The target is a YjbQ family protein from Chloroflexota.

Target sequence: MFKQIEIQTRTKVDLLDITAEIEQAIAEAPIEEGVCFLFCPHTTAGIVLNENWDPAVERDLAMVLERMVPPGLPYTHSEGNAPAHVKSVLVGSDHFILITRHQLQLGQWQGVFFAEFDGPRRRHIWLRVIAAGE

Starting binder sequence: MDIQEIYLELAKTNPAEQYRAFHELEKELKRGAYFAAKAGDGEALERLYEIVEEKRKSGEISDLEARYYRLLIDQIKASV

The two are predicted to dock like this:
């Protein structure tokens, strides 16, 4: 199964919990066991798996990434959004999540975030489900 | 039906907006149940069950969603 999941980000930096959207996409697939692959095709965004019930975690992550990639370094990218590209590389663009009993095998507190670094924008991710082999 | 089977059924049958609302309330209840159970606060746990029943009676959540939430609270209580 392949799906494109549409995402509207809200602010320049936005960690948006997209777990529900992925779970509903998985529920459409007739597989009990397998792997969900996620891919962010945007060079100024990424995908993060982390705690999704305490918003302080998202704020702290955004704050630390800003300190790691501050404005005012001698960036040379012509569009002026080099920090967003660097943050995208730091968080990564892909993940895989195990599927068991027709569901994502996330940890008790774990969720899937779309990490926006150059928003607000209309974005998307690609989702591929592969059934466990025999 | 066990808790995982109910969760899957909700993902399959709820319209997207309703499933998102279900997911948001699940996060709140999970957090509340964890802290109440960890503190040994039985009154806080009972308030969570009451909130679920109030939302079911008002129609804010479905009967199946309410059943899931009660099982979720039970599970967290037993795990602490």
């Amino acid at each position: 199964m392949f799906k494109q999941i549409e995402i509207q980000t809200r602010t320049k930096v936005d960690l948006l919990d997209i777990t529900a959207e992925i779970e509903q996409a998985i529920a459409e697939a007739p597989i009990e066991e397998g792997v969900c692959f996620l891919f962010c095709p945007h060079t100024t965004a990424g995908i993060v798996l982390n705690e999704n019930w305490d918003p302080a975690v998202e704020r702290d992550l955004a704050m630390v990434l800003e300190r790691m990639v501050p404005p005012g370094l001698p960036y040379t990218h012509s569009e002026g959004n080099a920090p967003a590209h660097v943050k995208s590389v730091l968080v990564g663009s892909d993940h895989f999540i195990l599927i068991t009993r027709h569901q994502l095998q996330l940890g008790q507190w774990q969720g899937v975030f779309f990490a926006e670094f150059d928003g607000p924008r209309r974005r998307h991710i690609w989702l591929r489900v592969i059934a466990a082999g025999e | 039906m066990d808790i995982q089977e109910i969760y899957l059924e909700l993902a399959k049958t709820n319209p997207a907006e309703q499933y998102r609302a279900f997911h948001e309330l699940e996060k709140e209840l999970k957090r509340g149940a964890y802290f109440a159970a960890k503190a040994g606060d039985g009154e806080a746990l009972e308030r969570l069950y009451e909130i679920v029943e109030e939302k079911r009676k008002s129609g804010e959540i479905s009967d199946l969603e309410a059943r899931y939430y009660r099982l979720l609270i039970d599970q967290i209580k037993a795990s602490v």

All structures and binding effects described here are computed predictions, and none has been measured.

The first step swaps p.Lys30Asn into the starting binder, for a predicted loss. Like the lysine, the asparagine hydrogen-bonds to the backbone of target Gln108 and rests against target Trp109, and it even adds another hydrogen bond to Gln108. These contacts don't explain the decline. The starting design remains the baseline, the best design so far and the one each step builds on.

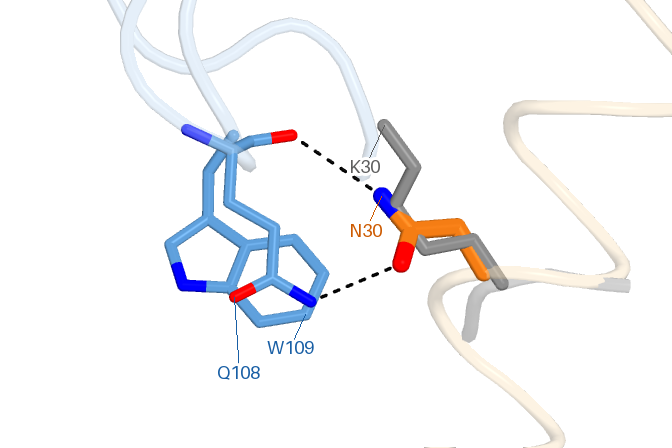
The swap p.Lys30Asn beside target Gln108 and Trp109, with the old side chain in gray, the new one in orange and target residues in blue. In every panel, a dashed line is a polar contact in that particular model; only those that persist from model to model count as bonds in the text.

Next comes p.Asp2Glu, which is predicted to be tolerated. Asp2, in a loop at the start of the binder, forms a salt bridge with target Arg101. The longer glutamate finds no lasting partner, and binder Gln4 stops packing against that arginine. Both contacts seem dispensable, but with nothing gained, the baseline stays.

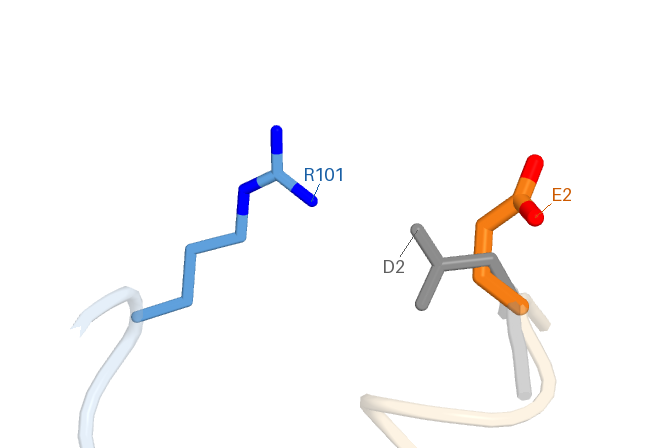
Position 2 with p.Asp2Glu, shown with target Arg101.

Pairing p.Gln4Glu with p.Ala16Pro leaves the predicted binding about level. In the binder's first helix, Glu4 replaces the glutamine's hydrogen bond and packing against target Arg101 with a salt bridge, while binder Asp2 loses its own bridge to that residue. One acid may simply be displacing another. Position 16 only grazes target Gln24 either way. Neither swap is kept.

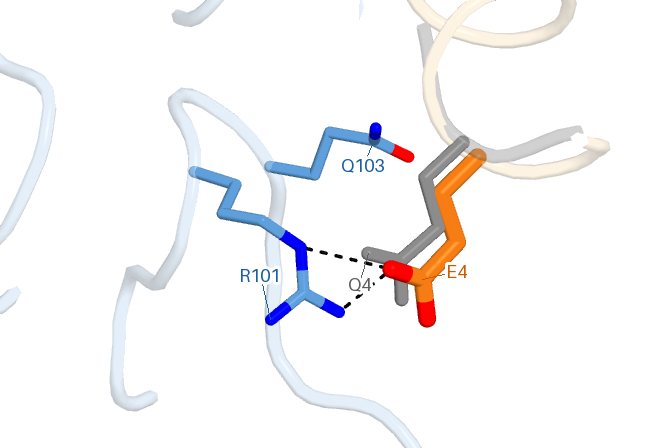
The swap p.Gln4Glu next to target Arg101 and Gln103.

With p.Ala16Pro and p.Phe35Tyr together, the modelled interface improves. Both lie in the binder's second helix, where Pro16 still only brushes target Gln24 and Tyr35 packs against target Trp53 as the phenylalanine did. Proline can stabilize the start of a helix, and tyrosine adds a polar hydroxyl, but the contacts reveal no cause and neither swap can take sole credit. Both enter the baseline.

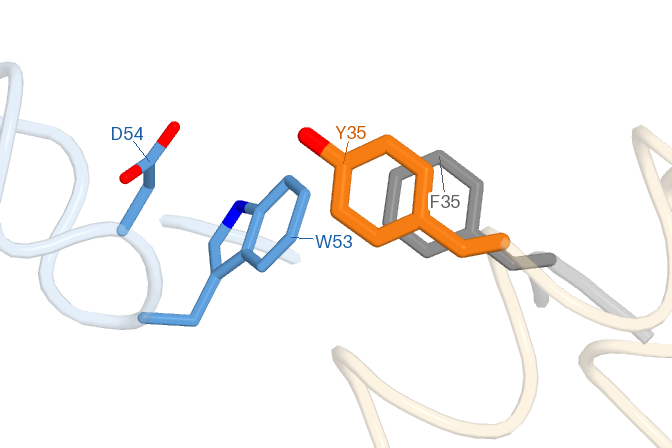
A close-up of p.Phe35Tyr with target Trp53 and Asp54.

The swap p.Tyr7Lys brings a predicted gain. In the first helix, Tyr7 packs against target Glu23 and hydrogen-bonds to it, whereas the lysine forms a salt bridge, plausibly a better match for an exposed acid. Binder Leu8 also picks up packing on target Ala27, and binder His23 a hydrogen bond to target Asp17. Lys7 joins the baseline.

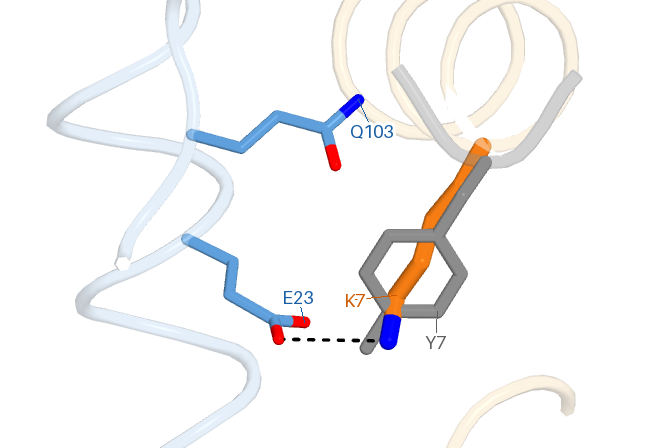
Target Glu23 and Gln103 around the swap p.Tyr7Lys.

For p.Glu5Leu, the predicted effect is neutral. The first helix gives up Glu5's salt bridge to target Arg101 for a leucine that hardly reaches target His102. Binder Gln4, Lys7 and Leu8 gain packing, while other contacts go, including the salt bridge from binder Arg31 to target Asp54. The changes may offset one another, and Glu5 stays.

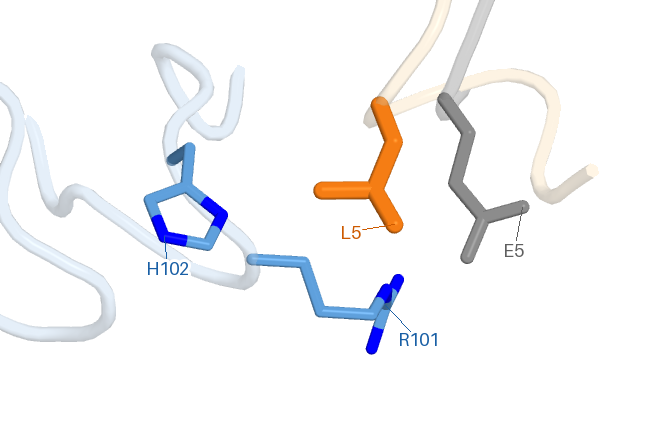
The swap p.Glu5Leu near target Arg101 and His102.

The next step combines p.Lys7Arg and p.Asn14Thr, and the modelled interface deteriorates. Arg7 retains the salt bridge to target Glu23, and Thr14, in the loop after the first helix, retains the backbone hydrogen bond to target Gln24. The visible cost lies elsewhere, in binder His23's lost hydrogen bond to target Asp17. Either swap could be responsible, and both are dropped.

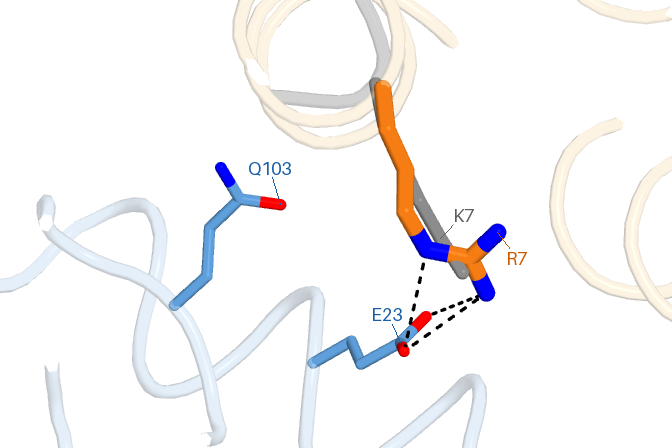
Position 7 with p.Lys7Arg, alongside target Glu23 and Gln103.

Together, p.Leu8Ser and p.Arg31Ile produce a large predicted loss. Leu8 nestles against target Ala27, His102 and Gln103, a patch that the small, polar serine scarcely touches. In the second helix, Ile31 still packs on target Trp53 but cannot replace the arginine's salt bridge to target Asp54. Binder Glu5 and Lys27 lose contacts too. Lost packing and lost charge pairing may both matter, and the pair is discarded.

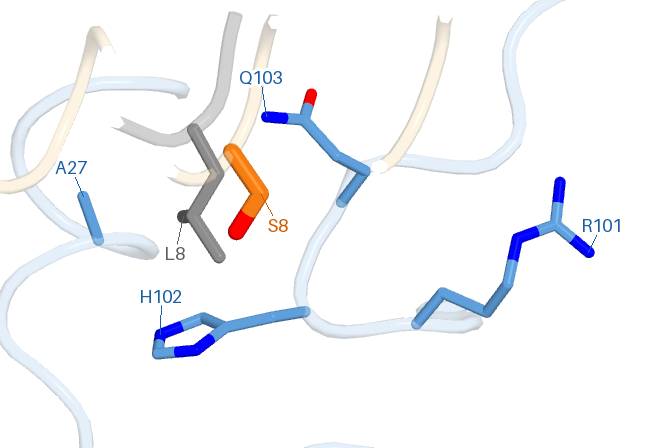
The swap p.Leu8Ser facing target Ala27, Arg101, His102 and Gln103.

The combination of p.Lys7Leu and p.Tyr19His is predicted to be severely damaging. In the baseline, Lys7 pairs with target Glu23, while Tyr19, in the second helix, hydrogen-bonds to the same acid and lies across target Ala20, Glu23 and Gln24. The variant cannot be placed reliably on the target, so its contacts are unknown. Changing two partners of Glu23 at once is a possible cause. Neither swap survives.

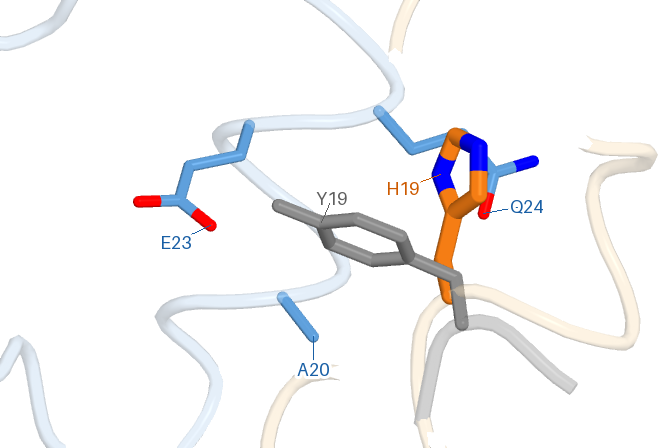
A view of p.Tyr19His with target Ala20, Glu23 and Gln24.

With p.Ala11Leu and p.His23Asp, the predicted effect is strongly negative. Leu11, in the first helix, packs on target Glu23 and Gln24, but the backbone hydrogen bonds from binder positions 11 and 14 to Gln24 disappear. In the second helix, His23 hydrogen-bonds to target Asp17 and packs on target Thr19 and Ala20, whereas aspartate puts a negative charge near target Asp17 and Glu23. Crowding and repulsion are both plausible, and the baseline stands.

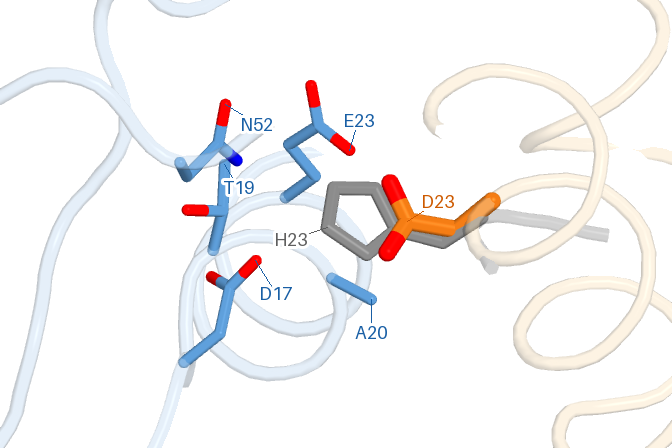
The swap p.His23Asp among target Asp17, Thr19, Ala20, Glu23 and Asn52.

On its own, p.Tyr19Leu gives a large predicted loss. Of the three target residues the tyrosine covers, leucine reaches only Gln24, and it has no hydroxyl for target Glu23. The backbone hydrogen bonds from binder Ala11 and Asn14 to Gln24 go too, and binder His23 switches from target Asp17 to Glu23. Tyr19, which stays, appears to hold its neighbors in position.

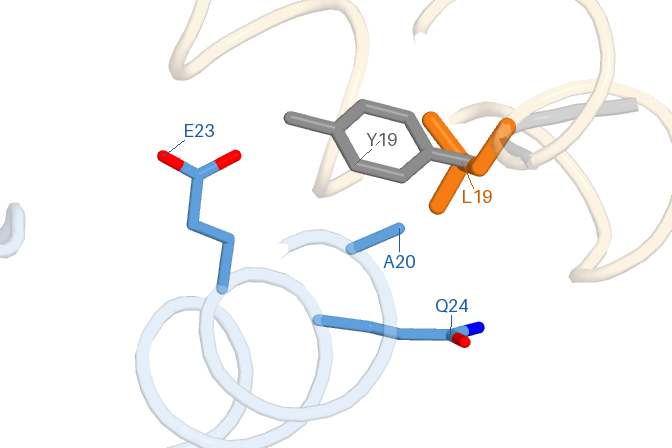
Position 19 with p.Tyr19Leu, opposite target Ala20, Glu23 and Gln24.

The swap p.Tyr34Phe makes little predicted difference. This second-helix ring still packs on target Trp109 without its hydroxyl, and now meets target Trp53 as well. That suggests the ring is the useful part against these tryptophans. The baseline keeps Tyr34.

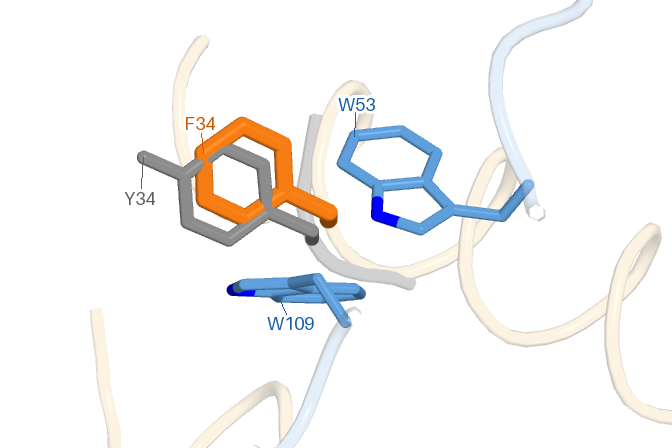
The swap p.Tyr34Phe with target Trp53 and Trp109.

Introducing p.Gln4Arg with p.Pro15Ser is predicted to be tolerated. Arg4 gains hydrogen bonds to target Thr100 and Gln105 and keeps the backbone bond to target Gln103, but it brings a positive charge close to target Arg101, which may cancel the benefit. Loop position 15 makes only glancing contact with target Gln24 before and after. Neither swap is adopted.

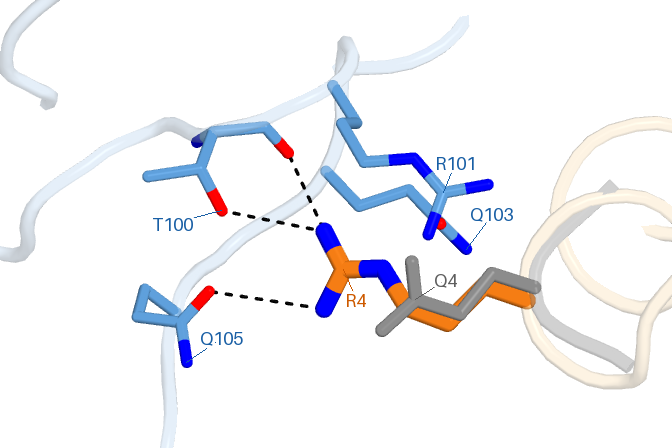
Target Thr100, Arg101, Gln103 and Gln105 around p.Gln4Arg.

After p.Tyr35Trp, the modelled interface is about as good as before. The larger ring packs on target Trp53 just as tyrosine does and finds no new partner. There seems to be room for extra bulk but no reward for it, so Tyr35 remains.

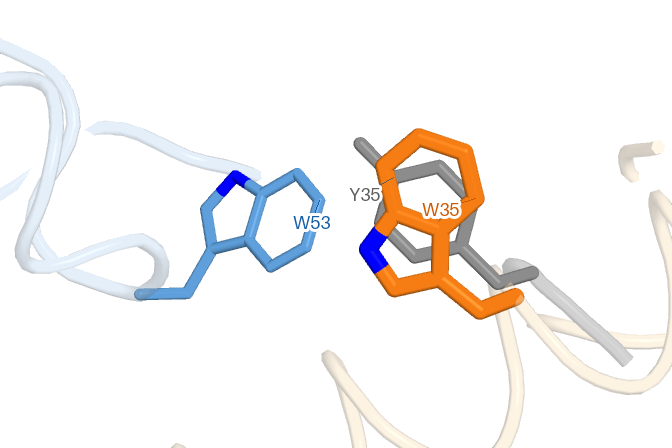
The swap p.Tyr35Trp against target Trp53.

With p.Tyr19Thr, the modelled interface deteriorates sharply. Threonine touches and hydrogen-bonds to target Gln24, but no longer contacts target Ala20 or Glu23. Binder Ala11 loses its backbone bond to Gln24, and binder His23 lets go of target Asp17 and Thr19. As with leucine, the likely problem is losing the long aromatic side chain and its well-placed hydroxyl. Tyr19 is retained.

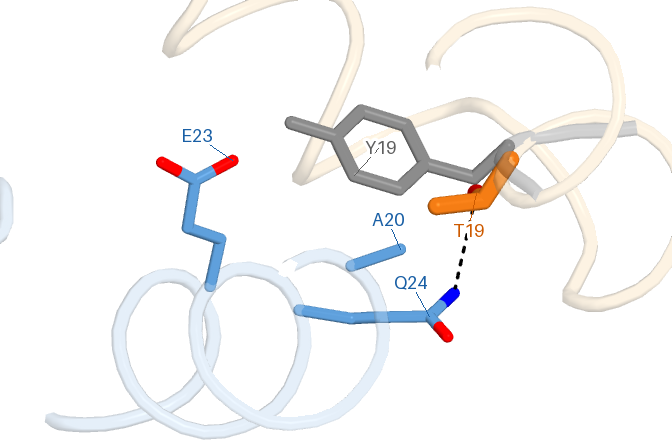
A close-up of p.Tyr19Thr with target Ala20, Glu23 and Gln24.

The swap p.Ala11Trp has a strongly negative predicted effect. Tryptophan packs on target Glu23, but binder positions 11 and 14 lose their backbone hydrogen bonds to target Gln24, and binder Tyr19 loses its bond to Glu23. The same backbone bonds vanish in the Leu11 variant, suggesting that bulk here keeps the binder from approaching closely. Ala11 stays.

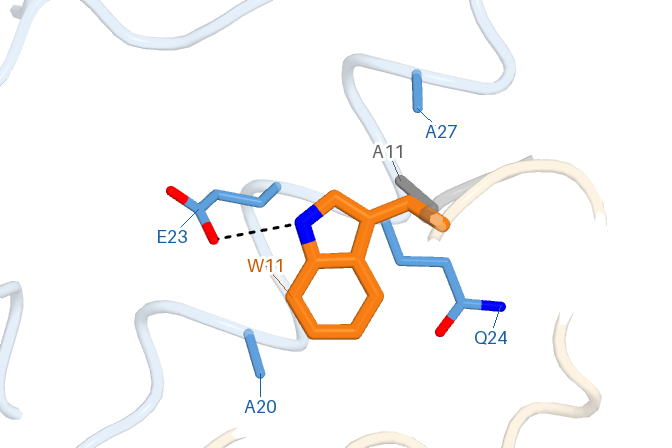
The swap p.Ala11Trp beside target Ala20, Glu23, Gln24 and Ala27.

For p.Ser79Ala, the prediction is essentially unchanged. Ser79, in the binder's fourth helix, only skims target Gln108, and alanine makes no persistent contact. The position appears peripheral, and the swap is not kept.

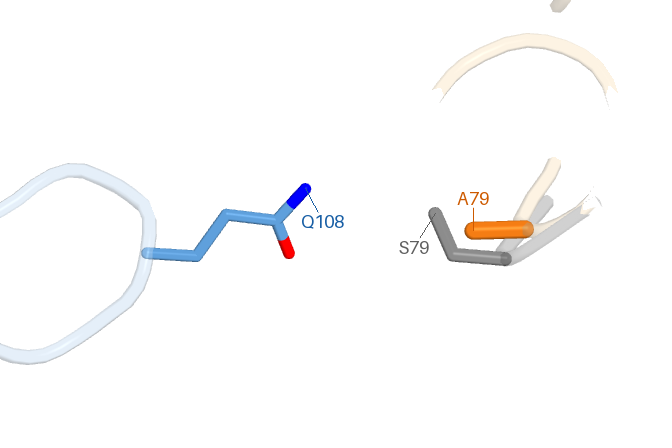
Position 79 with p.Ser79Ala, near target Gln108.

The best design overall carries p.Tyr7Lys, p.Ala16Pro and p.Phe35Tyr. Its predicted binding is far better than that of the starting design, and its interface is modelled with confidence.

Final binder sequence: MDIQEIKLELAKTNPPEQYRAFHELEKELKRGAYYAAKAGDGEALERLYEIVEEKRKSGEISDLEARYYRLLIDQIKASV

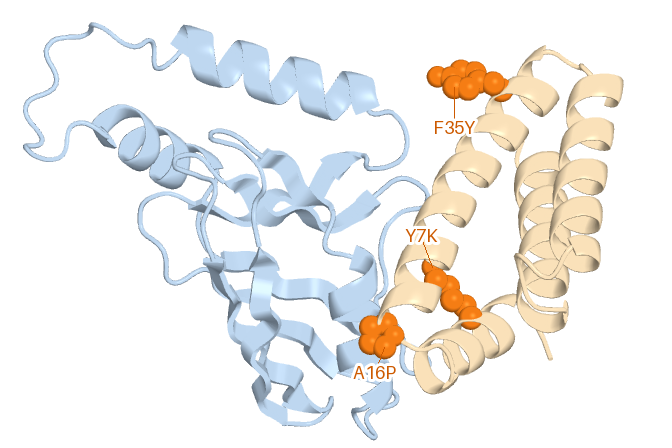
The final complex, with the target in pale blue, the binder in pale orange and the side chains that differ from the start as orange spheres.

Against this target, the predictions favor a close fit to the helix bearing Ala20, Glu23 and Gln24. The binder does best with tyrosine at 19 to span those residues, a small alanine at 11 to let the backbone reach Gln24, and lysine at 7 to pair with Glu23. Leucine at 8, histidine at 23 and arginine at 31 also look worth keeping, although each is replaced only alongside another swap.

Farther along the binder, the predictions favor lysine over asparagine at 30, and aromatic rings at 34 and 35 facing target Trp109 and Trp53, with some freedom in the choice of ring. Tyr35 and Pro16 are supported as a pair. Binder positions 2, 4 and 5, around target Arg101, are forgiving, as is position 79. The main things to avoid are bulk at 11, a shorter side chain at 19 and, probably, a negative charge at 23, close to target Asp17 and Glu23.